# Mutating a minibinder against H-NS

The target is an H-NS histone family protein from Pseudomonadota.

Target sequence: MKESLDQVIADSSISDLEALQKDIASAIEARKEKEVNDARIHVRELAASLGISLEELFAEPTKPNKKAVKKAEVKYRNPENHEQSWTGRGLKPKWLVAAIEAGATLESFAV

Starting binder: SNYSPEQRREIRALERELRAITRMIERNADSIREVVRDRRNGDAYDEDVQEVEDAFEEYIEIFARLIKAEN

Backbone model:
Amino acid sequence: MKESLDQVIADSSISDLEALQKDIASAIEARKEKEVNDARIHVRELAASLGISLEELFAEPTKPNKKAVKKAEVKYRNPENHEQSWTGRGLKPKWLVAAIEAGATLESFAV
Amino acid sequence: SNYSPEQRREIRALERELRAITRMIERNADSIREVVRDRRNGDAYDEDVQEVEDAFEEYIEIFARLIKAEN
């Protein structure tokens, strides 16, 4: 198989090799797109199993956002590193998960 | 199929990353549903929406890399 391909390349004109190179580039891009699309399908199924609609998450909102440019206030801060804070909303940051796993209580970080 | 030792290590690392991001999403599922609902109602903080979007984008990236590594 590989030897046969090497022979085809050796016998091809420069023009034929340039055409082949373009076809290979196009095939690579198509493969990458398929991999991402397959991954998106899988993630959508996981989200649906948790009651999460990714379609709604990524869709353009139909209503004006009442909280546009607003920031939630910080509710928790690491006294040992003031750059590590959390609003109490959304996902828990990694610094906080690590601290709780190490035995700290959430209330110990309240501001 | 037969993978090289290097490919096996990469696949196992990606599988571990995938499990970690999955657990993070599962642990935060209630908060994520709330953010999605609040976004639909025009009542979500932009930062909360971005964090949730980033989490699912990371999952997609890890899974796509796993598919690539297994091919």

All structures and binding effects described here are computed predictions, not laboratory measurements.

## Trial 1

Problem: Binder E57 rests against target F58. What does E57→Q do?

Solution: Predicted binding is about the same, so the starting binder remains the template. Q57 makes no steady contact, suggesting that touching F58 from here matters little.

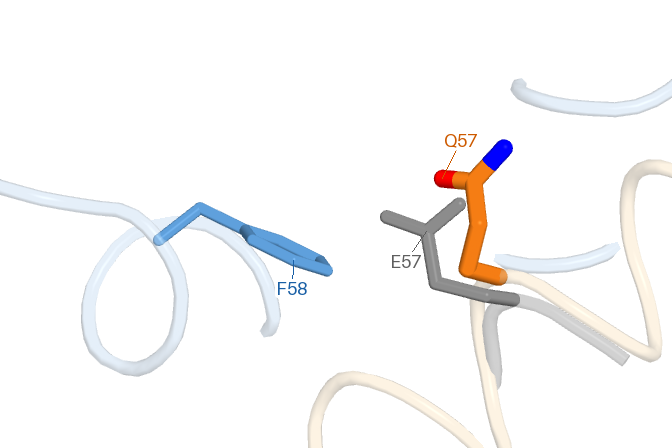
E57→Q beside target F58, with the old side chain gray, the new orange and the target blue. These views use one predicted model apiece and draw its polar contacts as dashes; the description keeps to bonds found in a majority of the models.

## Trial 2

Problem: Binder A29 only grazes target L50 and I52. How does A29→V fare?

Solution: It ranks far higher and becomes the template. V29 packs against both residues, probably filling a hydrophobic gap. Binder R23 also gains a salt bridge to target E101.

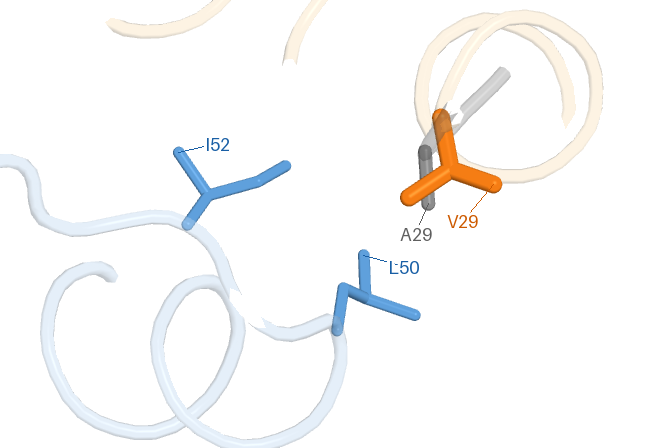
A29→V beside target L50 and I52.

## Trial 3

Problem: Binder R27 contacts target V97 and E101, E53 meets target L57 and F58, I60 target R40 and V43, and F63 target A39 and H42. What follows from R27→S, E53→K, I60→F and F63→K?

Solution: Computed binding goes up, and all four mutations enter the template. S27 hydrogen-bonds to target K92, F60 additionally reaches target A39, and both lysines retain their predecessors' partners. The new bonds or broader packing may help, but neither is tested alone.

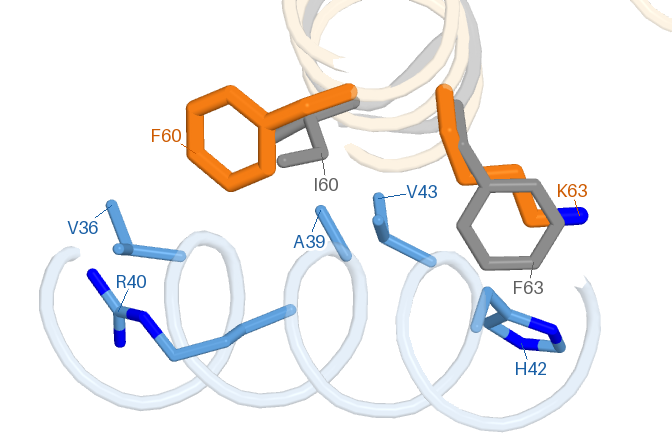
I60→F and F63→K beside target A39, R40, H42 and V43.

## Trial 4

Problem: Binder D46 bonds with target N65, K66 and K67. What does D46→Y change?

Solution: The ranking hardly moves, and the template stays. Y46 keeps only the backbone bond to K66, so the aspartate side chain appears dispensable.

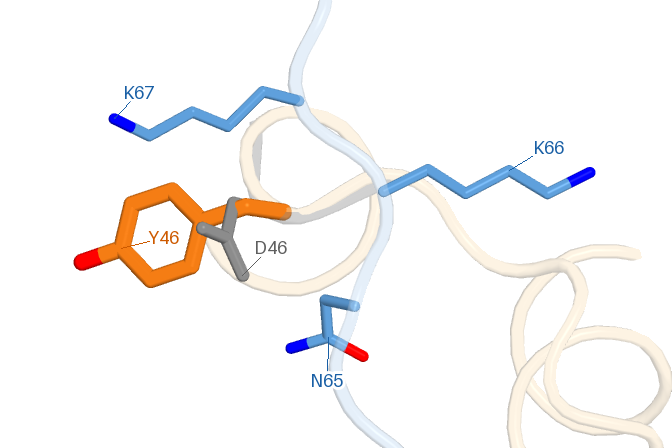
D46→Y beside target N65, K66 and K67.

## Trial 5

Problem: Binder I21 brushes target K94, D46 holds target N65–K67, and F60 and K63 cover the target helix around A39. What about I21→K, D46→E, F60→I and K63→L?

Solution: Predicted binding is far weaker, with no reliable pose. K21 might repel target K94, but no single mutation can be blamed.

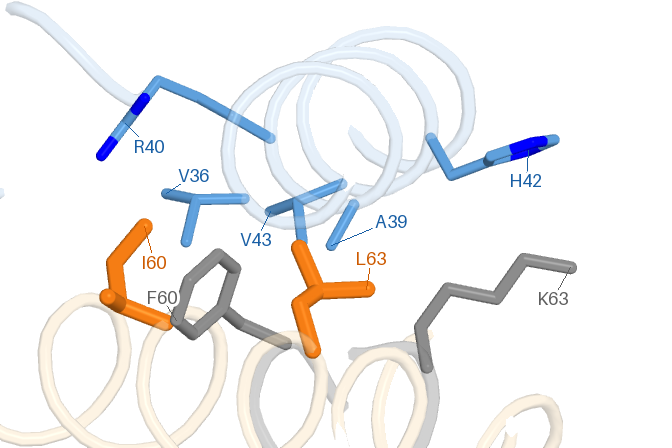
F60→I and K63→L overlaid on the template's pose, near target A39, H42 and V43.

## Trial 6

Problem: Binder N28 contacts target L91 and K92, A44 and D46 bond to target K66, and I67 meets target E35, D38 and A39. How do N28→W, A44→I, D46→N and I67→K perform?

Solution: The variant ranks far lower and cannot be placed confidently. One possible cause is that tryptophan is too bulky beside the target loop.

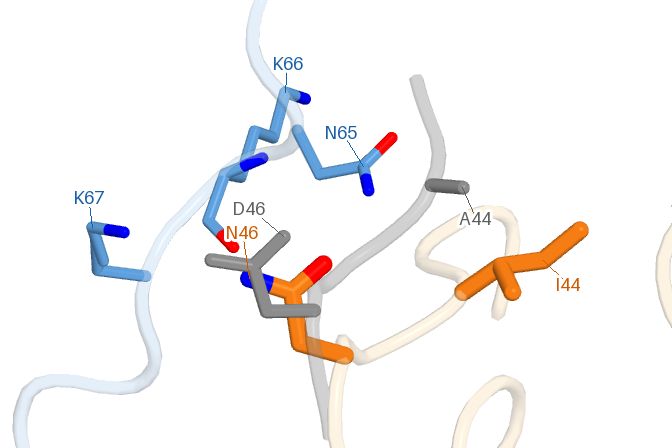
D46→N and A44→I overlaid on the template's pose, near target N65, K66 and K67.

## Trial 7

Problem: Binder R23 pairs with target E101, while R33, A44 and E51 bond to the target backbone at L50, K66 and L91. What comes of R23→D, R33→L, A44→D and E51→L?

Solution: Computed binding goes down sharply, leaving the pose uncertain. Leucine side chains cannot hydrogen-bond, and D23 may repel target E101; either could contribute.

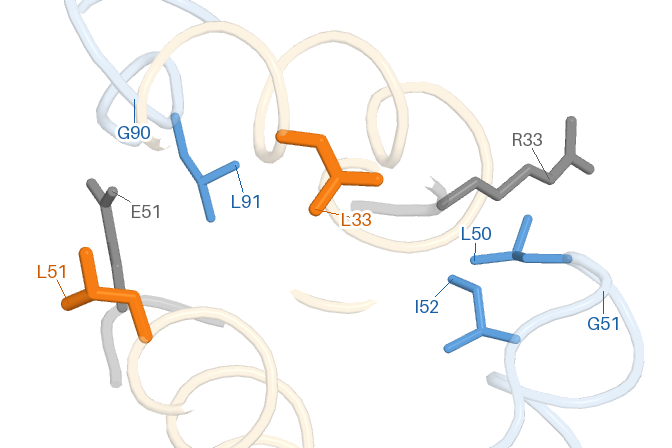
R33→L and E51→L overlaid on the template's pose, near target L50 and L91.

## Trial 8

Problem: Binder Y59 lies against target H42, V43 and L46. Does Y59→F matter?

Solution: It ranks about level and is not kept. F59 touches the same residues, suggesting that the ring does the work without the hydroxyl.

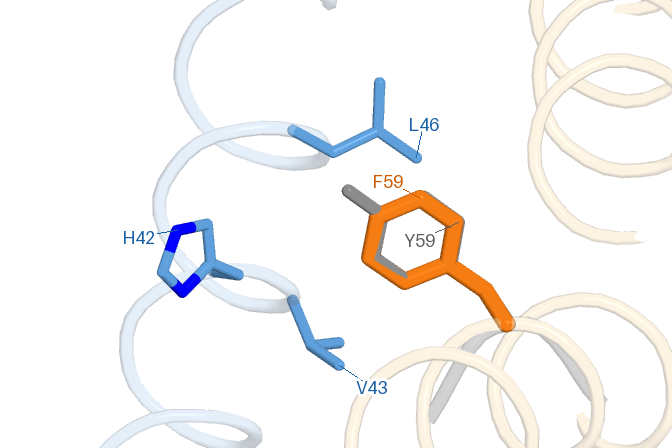
Y59→F beside target H42, V43 and L46.

## Trial 9

Problem: Binder loop residue D43 skims target K66. What does D43→L do?

Solution: Predicted binding is essentially unchanged, and the template stays. L43 also scarcely reaches K66, so this position seems peripheral.

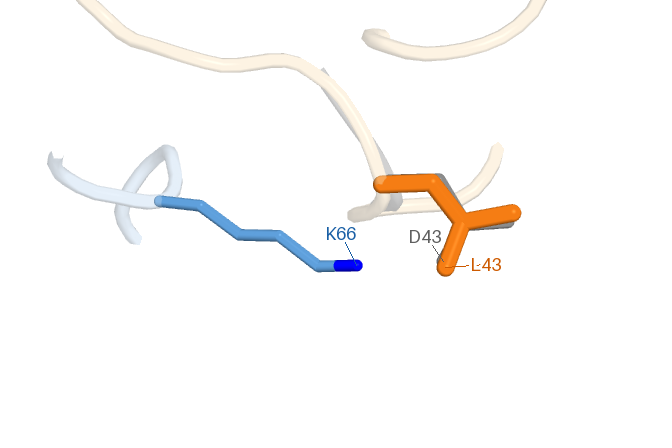
D43→L beside target K66.

## Trial 10

Problem: Binder I21 grazes target K94, E47 grazes target A68 and R89, R33 bonds to target L50, and Y59 covers target H42, V43 and L46. What about I21→E, R33→P, E47→L and Y59→I?

Solution: The variant underperforms badly in silico, with no dependable pose. Proline may disrupt the binder's first helix, and losing the aromatic ring may add to the cost.

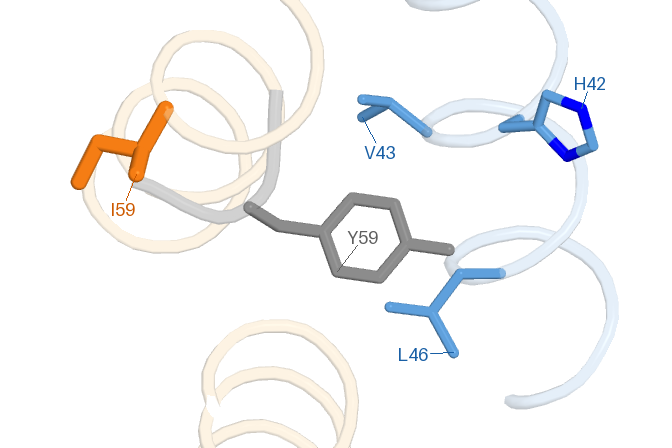
Y59→I overlaid on the template's pose, near target H42, V43 and L46.

## Trial 11

Problem: Binder N28, A44 and D48 bond with target K92, K66 and R89 respectively, and F60 covers target A39, R40 and V43. How do N28→V, A44→D, D48→Y and F60→M fare?

Solution: This is expected to be a much weaker binder, and its placement is unresolved. Removing the amide at 28 and the charge at 48 could explain it, though neither is isolated.

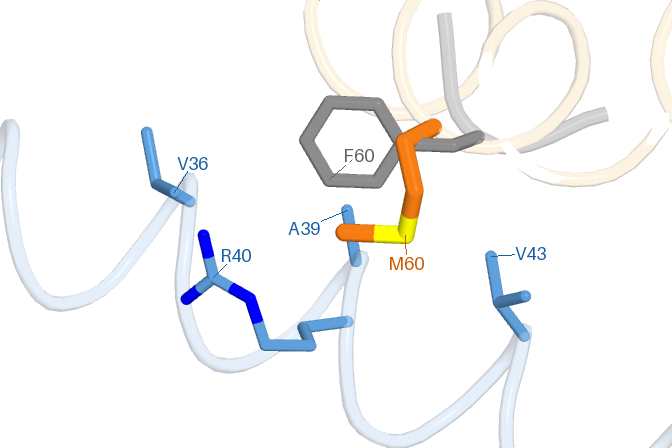
F60→M overlaid on the template's pose, near target A39, R40 and V43.

## Trial 12

Problem: Binder N28 nestles against target L91 and hydrogen-bonds to the backbone of target K92. What does N28→Y do alone?

Solution: It ranks far lower. Y28 merely brushes target G90 and K92, while binder R23 and M24 lose target E101 and K94. The ring probably cannot fit where asparagine bonds, loosening the neighbouring contacts.

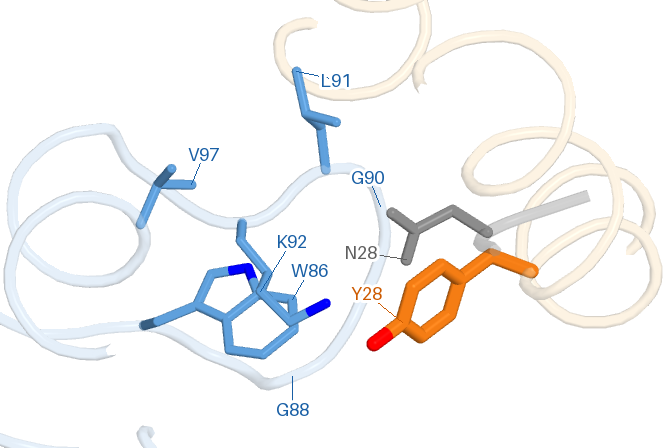
N28→Y beside target G90, L91 and K92.

## Trial 13

Problem: Binder R33 bonds to target L50, R40 pairs with target E56, N41 skims target K63, and E57 touches target F58. What follows from R33→M, R40→N, N41→Y and E57→R?

Solution: Predicted binding is much weaker, and no trustworthy pose emerges. Losing the polar contacts of R33 and R40 is a plausible but unproven cause.

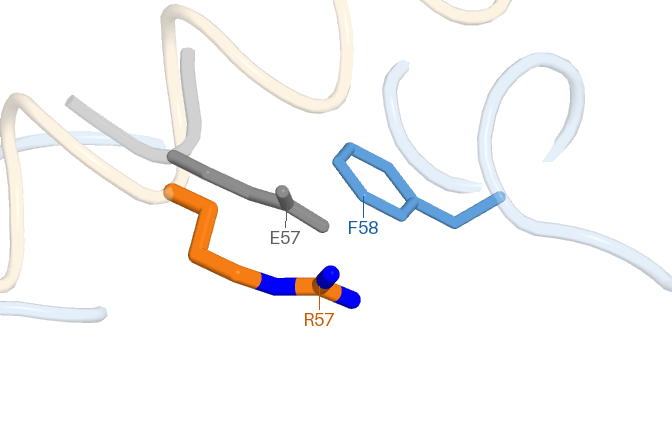
E57→R overlaid on the template's pose, near target F58.

## Trial 14

Problem: Binder E15 has no steady partner, M24 meets target L91 and K94, V29 meets target L50, and K68 grazes target E35. What about E15→R, M24→E, V29→A and K68→R?

Solution: Computed binding goes down. E24 and R68 form salt bridges to target K94 and E35, but A29 hardly reaches L50. Given trial 2, losing valine is the likeliest cause.

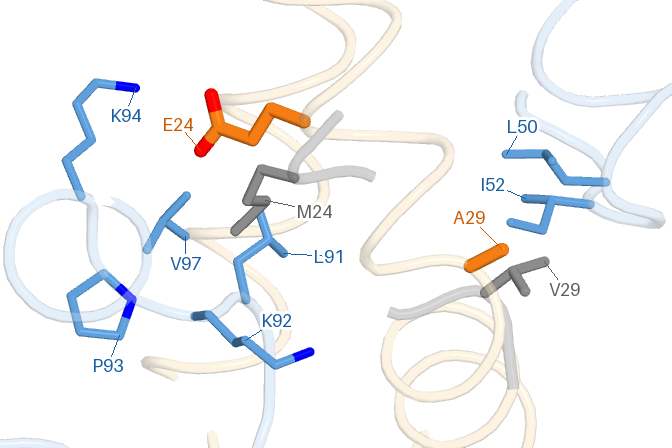
M24→E and V29→A beside target L50, L91 and K94.

## Trial 15

Problem: Binder R39 bonds to the target backbone at L57 and A59, V49 brushes target L57 and N65, and E51 and V52 contact target L91. How do R39→I, V49→H, E51→Y and V52→M perform?

Solution: The variant underperforms in silico. I39 loses contact, and H49 takes over the backbone bonds. Y51 and M52 touch target G90 and L57 respectively but release L91, which may contribute to the decline.

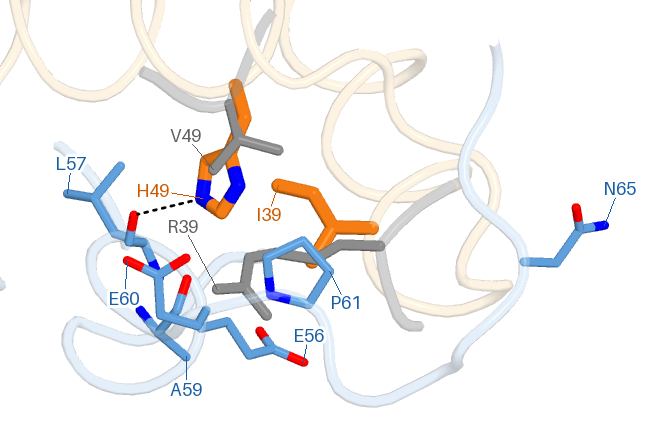
R39→I and V49→H beside target L57, A59 and P61.

## Trial 16

Problem: Binder M24 and V52 touch target L91, K53 meets target L57 and F58, and K63 meets target A39 and H42. What comes of M24→L, V52→A, K53→R and K63→M?

Solution: Computed binding holds steady, and the template stays. L24 packs against target P93 and K94, A52 retains L57, and M63 keeps the same partners. New bonds from R53 to the target backbone may offset the lost L91 packing.

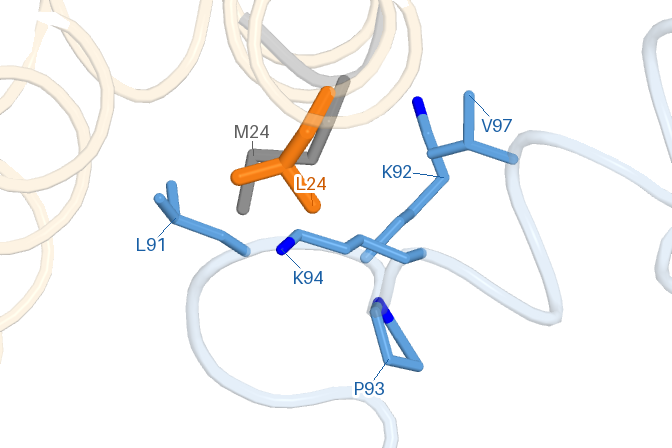
M24→L beside target L91, P93 and K94.

## Trial 17

Problem: Binder E51 bonds to target L91, E57 touches target F58, and K63 and I67 line the target helix from E35 to H42. What do E51→Y, E57→T, K63→Q and I67→Y do?

Solution: The variant roughly ties with the template and is not kept. Y51 rests on target G90 and L91, T57 grazes F58, Q63 keeps the same partners, and Y67 reaches target K34. These positions appear tolerant.

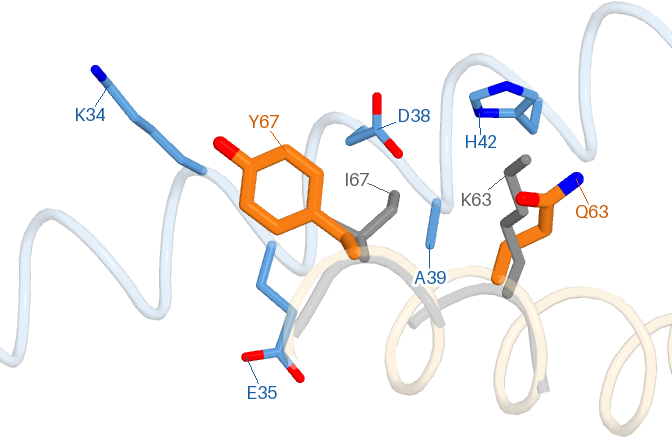
I67→Y and K63→Q beside target K34, E35, D38, A39 and H42.

## Trial 18

Problem: Binder R39 bonds to target L57 and A59, Y45 and D46 contact target N65–A68, and E51 bonds to target L91. How do R39→Y, Y45→D, D46→E and E51→Q fare?

Solution: Predicted binding is similar, so the template stands. Y39 packs against target L57 and P61, D45 pairs with target R89, and E46 and Q51 keep bonds to target N65 and L91. New contacts seem to balance lost ones.

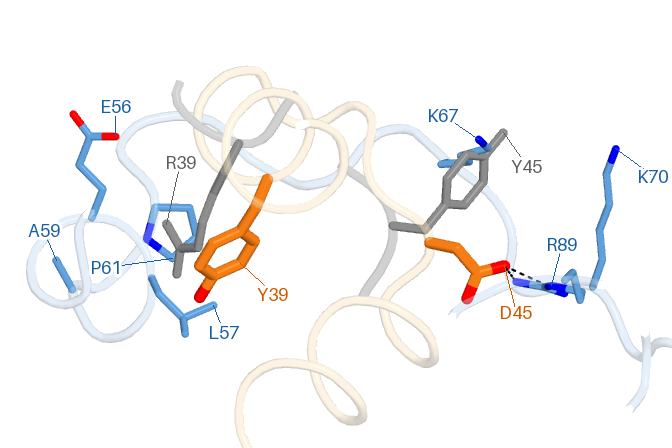
R39→Y and Y45→D beside target L57, P61 and R89.

## Trial 19

Problem: Binder E57 leans on target F58. What does shortening it through E57→D do?

Solution: The ranking is about the same, and the mutation is not kept. D57 still touches F58, so length seems unimportant here.

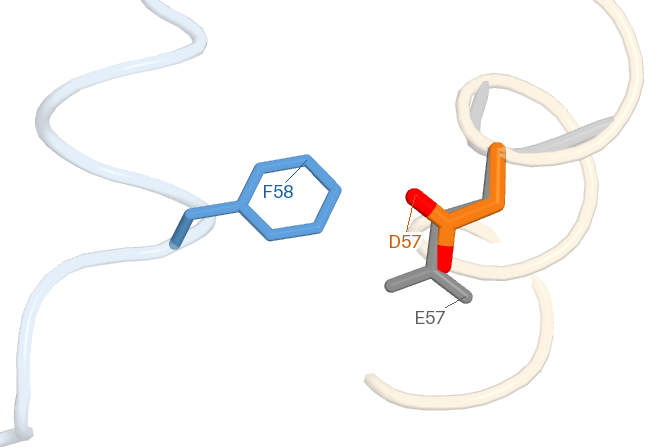
E57→D beside target F58.

## What the target wants

The best design comes from trial 3. It carries R27→S, A29→V, E53→K, I60→F and F63→K, and is expected to be a far stronger binder than the start.

Final binder: SNYSPEQRREIRALERELRAITRMIESNVDSIREVVRDRRNGDAYDEDVQEVKDAFEEYFEIKARLIKAEN

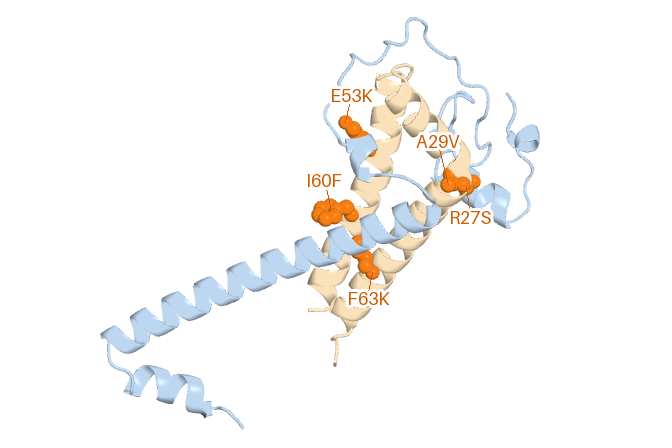
The final complex, with the target pale blue, the binder pale orange and side chains differing from the start as orange spheres.

The predictions most clearly favor two binder residues: hydrophobic V29 against target L50, and compact, polar N28 bonding to the backbone of target K92. Alanine at 29 and tyrosine at 28 each rank far lower.

The favored design also lays aromatic F56, Y59 and F60 around target V43, bonds S27 to target K92 and R33 to the backbone of target L50, and pairs R23, R40 and D48 with target E101, E56 and R89. Support for these is less direct, resting on modelled contacts and grouped mutations.

Binder positions 43, 46 and 57 tolerate the single mutations tried, and 59 accepts phenylalanine. The predictions disfavor bulk at 28, trading the packing at 29 for extra salt bridges, and combinations that remove R33 along with other interface side chains.